# Substitutions in a minibinder against Succinatimonas hippei YscO

The binder covers a surface formed by the target's N-terminal loop, the start of the helix that follows, and a nearby helical stretch from late in the sequence. The target is the putative type III secretion protein YscO of Succinatimonas hippei, possibly just one domain of it, and the binder has 65 residues. Every structure and binding effect here comes from prediction, so each is a plausible estimate and none is a measurement.

Target sequence: MRAYPLSSLVSLRERRVDEAQNALRLSISRLEEARLSLKRKEQELSDYKVWKKEEINRRYDELIGKVKKQEEISKFNHELVSLNIKEFDLQSEIEQLAKDLENAQKAYEKAVQVVNSVQKDLAKLEKHREIWQFQEKRYEEYLADQELDDFKVKKSQDF

Starting binder: SLLEELMSLMNEALAEEDYEELQVLLRQGREMFRNGELDMTPKEEKAFIALMDYVAKKIREAEEQ

The predicted pose of the binder on its target:
């Protein structure tokens, strides 16, 4: 049986499908990593908020129990600002990670579209191969039947 | 027919500027032509050779960029 003449093109399109599927798997892994990074930072902020509230209360209680000098009040306010700056920094990191997640989601969606496109291209060529193989088989059967009919005619003439 | 499919694929790859696919198609087309694997009228043969020459030209131009 004769091999499909465009087999090299089938191989090229099969490679492209494999490459696109590998890129999709990578995009899924990166999307999962982005989701986990955001979740971890959100938990870190949540934990920090609880700790900050408790720490502010503790420092305020220490301040109330002492002679209130301007220097000690100023120190308390400075420490409060530092605690609030860290909270702001964590919120800013969350905003960046959310943006990274959005970009990873877009990359995943593009990778899905590429896989669909290259699979469609391969399927078209595979359909052509299937039709060609069917037509080739029918033609071979036609030739075999023609040879048999020629043989039968010669036998009947001996009669 | 196989000739019609091959020429259609070449024209599609030209429109998409898919030079990797064009290289495979050109190699396959030359091999099939050399081996007499394409049923062609003389008019079809002339058109096919012209298309392959054009494909080869476009590939060379892309390699020079």
């Amino acid at each position: 049986m004769r091999a499909y003449p465009l087999s090299s093109l089938v191989s090229l399109r099969e490679r492209r499908v494999d490459e696109a599927q590998n890129a999709l798997r990578l995009s899924i892994s990166r999307l999962e990593e982005a989701r986990l990074s955001l979740k971890r930072k959100e938990q870190e902020l949540s934990d920090y908020k609880v700790w900050k509230k408790e720490e502010i209360n503790r420092r305020y209680d220490e301040l109330i129990g002492k002679v209130k000098k301007q220097e000690e009040i100023s120190k308390f306010n400075h420490e409060l600002v530092s605690l609030n700056i860290k909270e702001f920094d964590l919120q800013s990191e969350i905003e960046q990670l959310a943006k990274d997640l959005e970009n990873a989601q877009k990359a995943y969606e593009k990778a899905v579209q590429v896989v669909n496109s290259v699979q469609k291209d391969l399927a078209k060529l595979e359909k052509h191969r299937e039709i060609w193989q069917f037509q080739e088989k029918r033609y071979e059967e036609y030739l075999a039947d023609q040879e048999l009919d020629d043989f039968k005619v010669k036998k009947s003439q001996d009669f | 027919s196989l000739l019609e499919e091959l020429m259609s694929l070449m024209n599609e790859a030209l429109a998409e500027e898919d030079y990797e696919e064009l290289q495979v198609l050109l190699r396959q087309g030359r091999e099939m032509f050399r081996n007499g694997e394409l049923d062609m009228t003389p008019k079809e043969e002339k058109a096919f050779i012209a298309l392959m020459d054009y494909v080869a030209k476009k590939i060379r131009e892309a390699e020079e960029q």

At the start, binder helix 1 touches target P5, L9 and H128, while helix 2 lies along target P5, S8, L9 and L12. Binder D18, E20 and E21 form salt bridges with target R13, R15 and R16. Each variant is made from, and compared with, the best design so far, called the template.

## 1. E21->A

Predicted binding is far weaker. In the template, E21 of helix 2 rests against target L9 and pairs with both R13 and R16. Alanine has neither the reach nor the charge to do this, and the variant cannot be confidently placed on the target. The glutamate appears to be an anchor, and it stays.

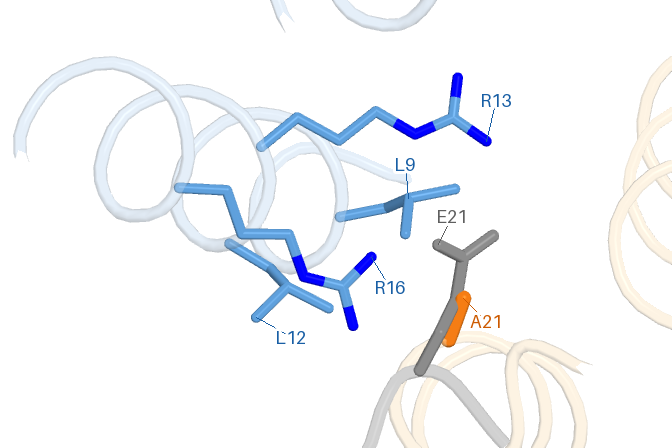
E21->A beside target L9, L12, R13 and R16, with the old side chain gray, the new one orange and target residues blue. The close-ups each come from a single predicted structure, whose polar contacts are dashed; the text goes by what most predictions agree on, which may be fewer bonds.

## 2. L6->I

This substitution is predicted to be beneficial. Binder L6 in helix 1 only grazes target L6, whereas isoleucine packs against it, and binder L25 gains contact with target L9. Moving the side-chain branch closer to the backbone may improve the fit between these nonpolar surfaces. I6 enters the template.

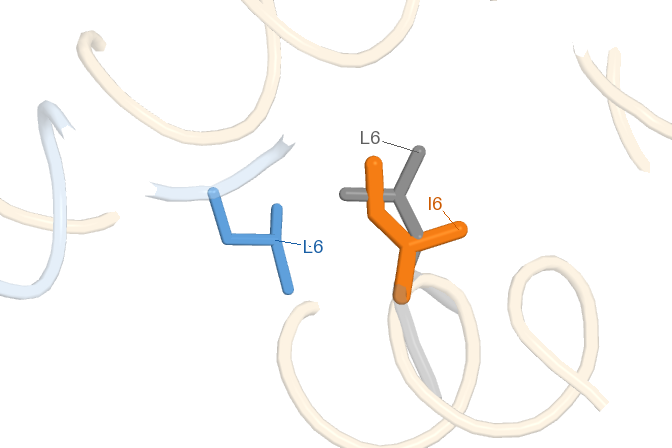
Binder L6->I next to target L6.

## 3. E37->M

Predicted affinity rises. Loop residue E37 makes only glancing contact with target R2 and P5. Methionine settles against the P5 ring, and binder M32 now reaches target L6. An uncharged side chain plausibly suits the proline better than a carboxylate does. M37 is carried forward.

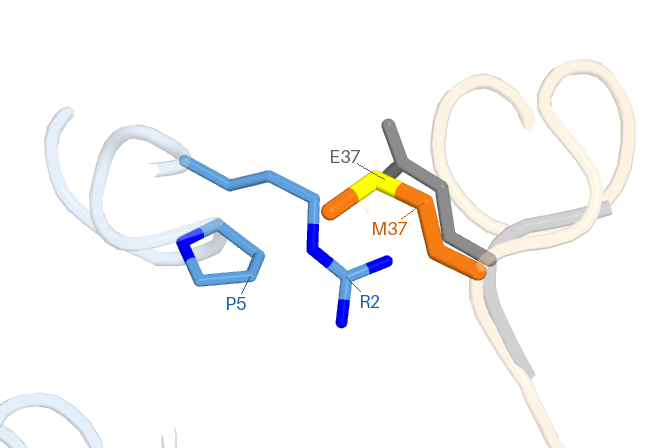
E37->M near target R2 and P5.

## 4. E5->Y + Q28->E + D39->N

Together these give a predicted gain and become the template. Where E5 touches only target H128, Y5 also packs against L6 and L125, spanning both segments of the site. In helix 2, Q28 hydrogen-bonds to the backbone of target P5 and L9. E28 instead bonds to the backbone of S7, S8 and L9 and to the S8 side chain, as suits a carboxylate facing the exposed amides at the start of a helix. Position 39 has no lasting target contact either way.

Elsewhere, M37 gains target R2, while binder I6 and L9 draw back from target L6 and L9, respectively. This variant alone cannot assign the gain to any one substitution.

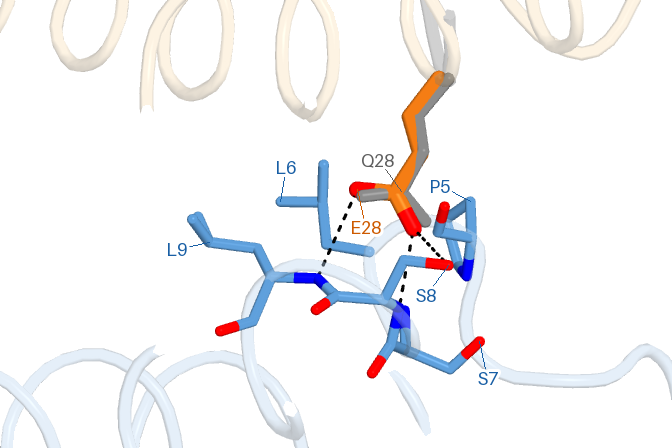
Q28->E beside target P5, L6, S7, S8 and L9.

## 5. I6->V

The change is predicted to be neutral. Valine packs against target L6, which I6 now only brushes, and M37 picks up target W132. The extra contacts bring no advantage, but a smaller branched hydrophobic residue seems to serve equally well. The template keeps I6.

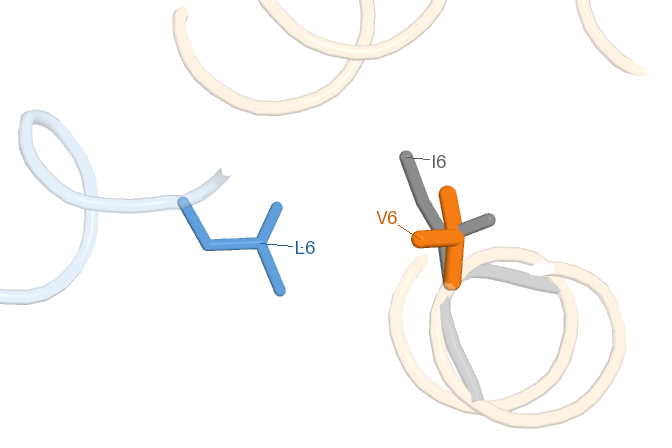
Binder I6->V next to target L6.

## 6. E28->Q

Predicted affinity holds steady. Glutamine trades the glutamate's hydrogen bonds for its earlier ones to the backbone of target P5 and L9, still packing against L6 and S8, and binder I6 regains target L6. A negative charge thus seems unnecessary here, which points to Y5 as the likelier source of the gain in variant 4, although N39 is not separately tested. E28 remains.

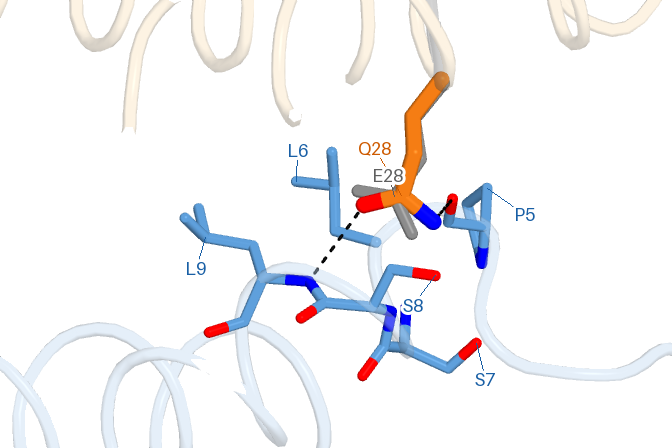
E28->Q beside target P5, L6, S7, S8 and L9.

## 7. I6->D

A large predicted loss follows. Like isoleucine, aspartate scarcely touches target L6, and it also skims target L9, so the contacts explain little. The likely cost is a charge stranded among leucines, or poorer packing of the binder's own helix 1. I6 is retained.

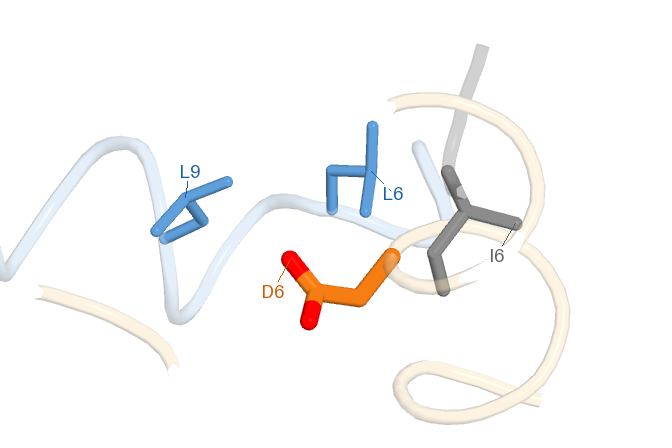
Binder I6->D near target L6 and L9.

## 8. E20->D + R27->K + E28->M

This combination is expected to hurt and is dropped. E20 in helix 2 lies on target L12 and forms salt bridges with R15 and R16. The shorter aspartate keeps the charge but loses both bridges. K27 gives up a faint contact with target S8, and M28 packs against target L6, S8 and L9 without the glutamate's hydrogen bonds. Binder M32 also loses target L6, and M37 loses R2. The lost polar interactions at 20, 28 or both could be responsible.

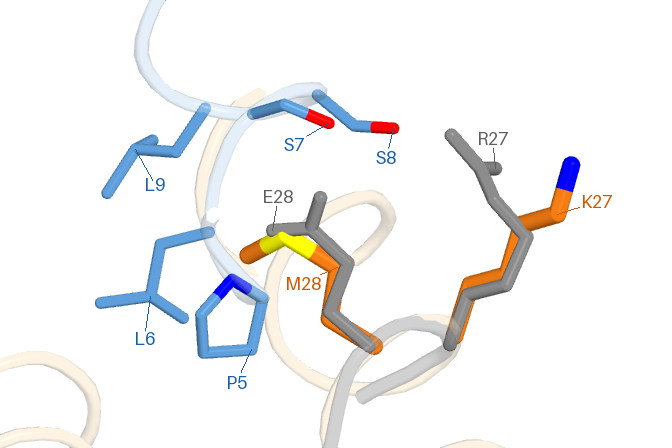
E28->M and R27->K near target P5, L6, S7, S8 and L9.

## 9. E31->Q

Predicted binding is essentially unchanged. Neither side chain at this helix 2 position makes steady contact with the target, so removing the charge presumably has little to act on. E31 stays.

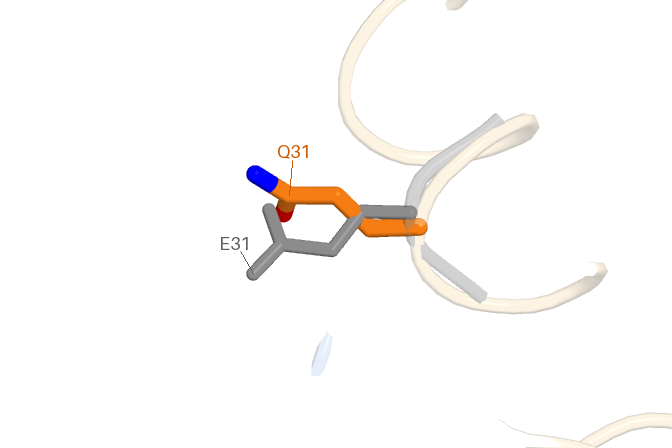
E31->Q, with no target residue near enough to draw.

## 10. M37->S

The result is neither a predicted gain nor a loss. Serine gives up methionine's packing on target R2 and P5 and retains only a light touch on R2, while binder I6 regains target L6. The benefit in variant 3 may therefore owe as much to removing glutamate as to adding methionine, though the template has changed since then. M37 is kept.

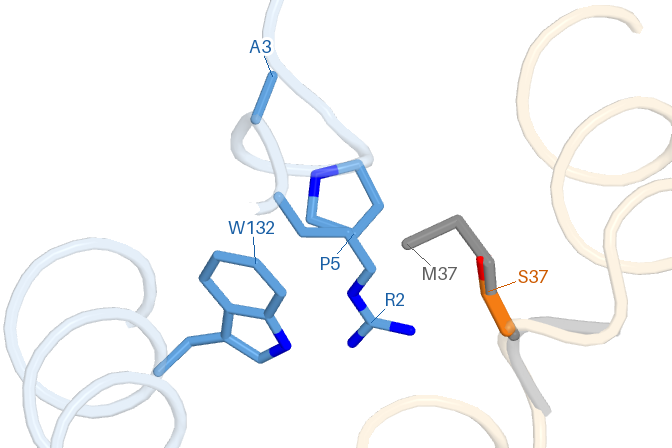
M37->S near target R2, A3, P5 and W132.

## 11. L2->V + D18->Y + E20->R

Predicted affinity falls sharply. In the template, L2 packs against target P5, loop residue D18 pairs with R16, and E20 pairs with R15 and R16. The variant yields no reliable binding pose, so its contacts are unknown. Removing two acids and adding an arginine opposite target arginines is the likeliest cause, but V2 may contribute. None of the three is adopted.

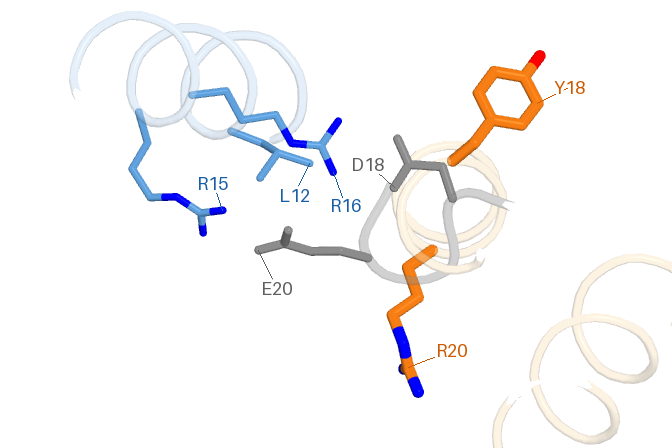
D18->Y and E20->R, laid onto the template's pose, with target L12, R15 and R16.

## 12. R27->K

On its own, this swap is predicted to be neutral. Lysine preserves the charge and loses only a marginal contact with target S8. That suggests the loss in variant 8 comes from position 20 or 28. The template retains R27.

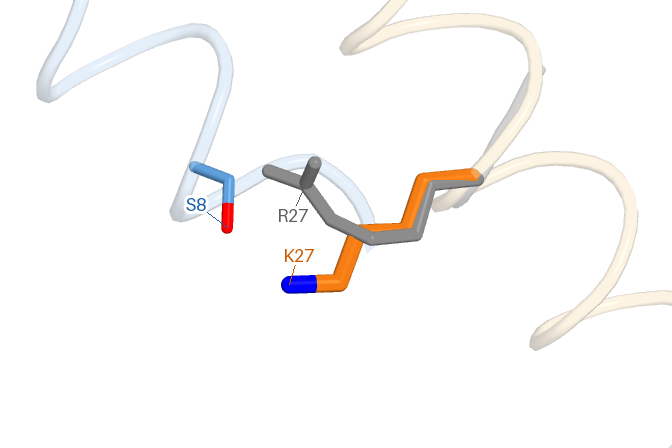
R27->K near target S8.

## 13. L2->F + D18->P + E28->V

Predicted binding is weaker. F2 extends the leucine's contact with target P5 to L6, H128 and W132, and R27 gains a hydrogen bond to S8. However, P18 loses the salt bridge with target R16, and V28 touches P5 and L6 without hydrogen bonds. Binder M32 lets go of target L6, and M37 of R2 and P5. These losses seem to outweigh the added aromatic packing, though the individual effects are unresolved. The template stands.

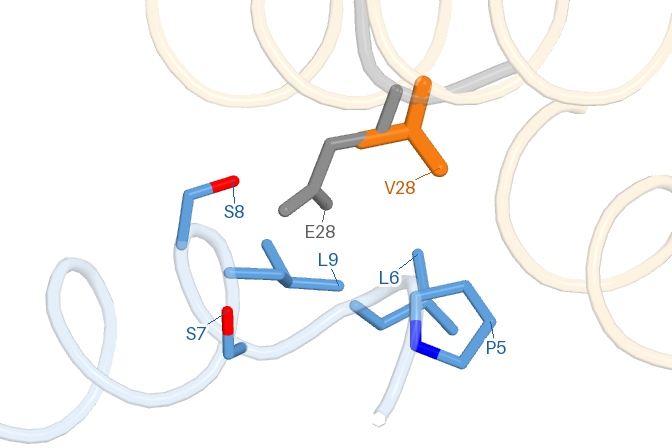
E28->V beside target P5, L6, S7, S8 and L9.

## 14. R27->E + E28->S + M52->L

The set is expected neither to help nor to hurt, and is not kept. E27 loses the slight contact with target S8, and position 52 in helix 3 has no steady target contact before or after. S28 merely skims target P5, L6 and S8, with none of the glutamate's hydrogen bonds. Unless the other substitutions compensate, those bonds are dispensable when a small polar residue takes the position.

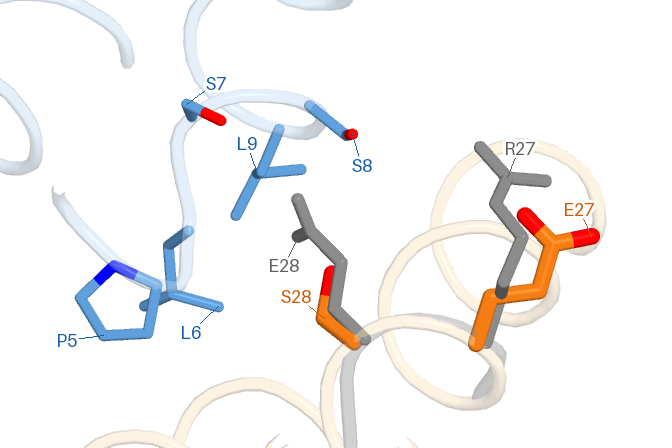
E28->S and R27->E near target P5, L6, S7, S8 and L9.

## 15. L9->F

This substitution is predicted to be strongly deleterious. Binder L9 in helix 1 lightly touches target L6, L9 and R13. Phenylalanine packs against target L6, L125 and H128, the very residues that Y5 covers, and Y5 loses L6 and L125. The two rings appear to compete for one patch. Leucine stays.

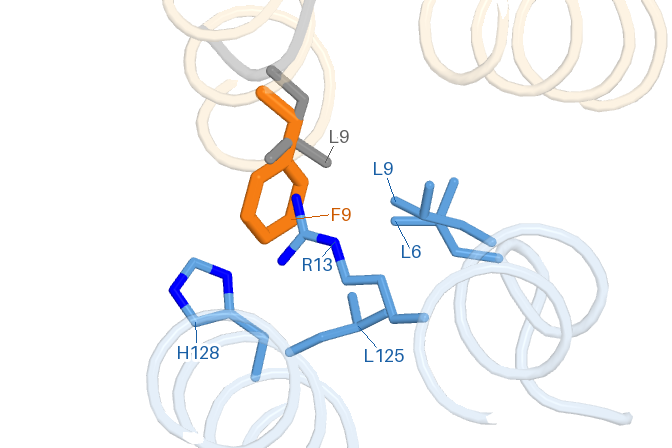
Binder L9->F among target L6, L9, R13, L125 and H128.

## 16. E28->W

Predicted binding is much weaker. Tryptophan packs against target P5 and L6 and hydrogen-bonds to the P5 backbone, but the bonds to S7, S8 and L9 disappear. Binder M32 loses target L6, and M37 loses P5. Since serine is tolerated in variant 14, the ring's bulk crowding out its neighbours is a better explanation than the missing bonds alone. E28 is retained.

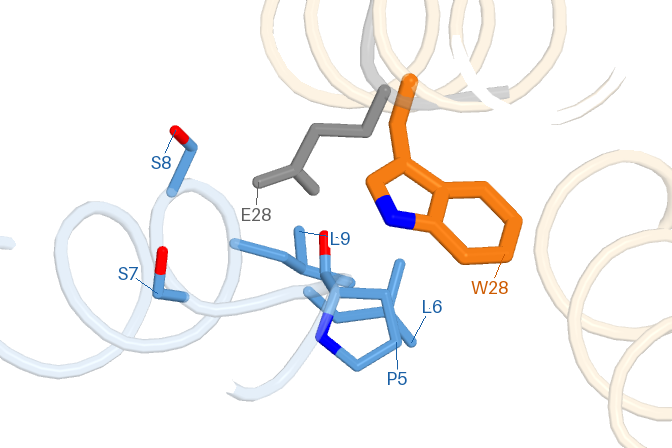
E28->W beside target P5, L6, S7, S8 and L9.

## The final design and what the target favors

The best design is variant 4, which carries E5->Y + L6->I + Q28->E + E37->M + D39->N. Its modelled interface is confident, and its predicted binding is far stronger than that of the starting binder.

Final binder: SLLEYIMSLMNEALAEEDYEELQVLLREGREMFRNGMLNMTPKEEKAFIALMDYVAKKIREAEEQ

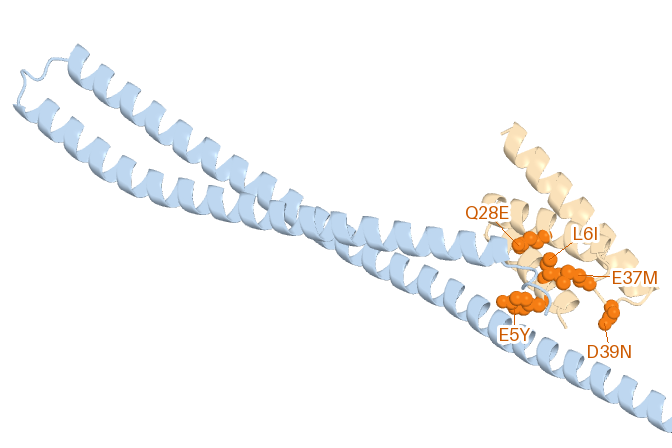
The final complex, with the target pale blue, the binder pale orange and side chains that differ from the start shown as orange spheres.

The predictions favor an acidic cluster facing target R13, R15 and R16. Binder E21 has the clearest support, while D18 and E20 are implicated only through combined substitutions. They also favor nonpolar cover over target P5, L6, L9 and L125, supplied by binder L2, Y5, V24 and M32, with the tyrosine also reaching H128.

Binder position 6 suits isoleucine or valine. Position 28, at the start of the target helix, suits a polar residue: glutamate, glutamine or apparently serine. Position 37 accepts methionine or serine, and positions 27 and 31 tolerate conservative changes.

The predictions argue against stripping acids from the cluster, placing aspartate at position 6, or adding an aromatic ring at 9 beside Y5. At 28 they disfavor tryptophan and, less certainly, methionine and valine. New packing is a poor trade here when it displaces contacts that neighbouring residues already make.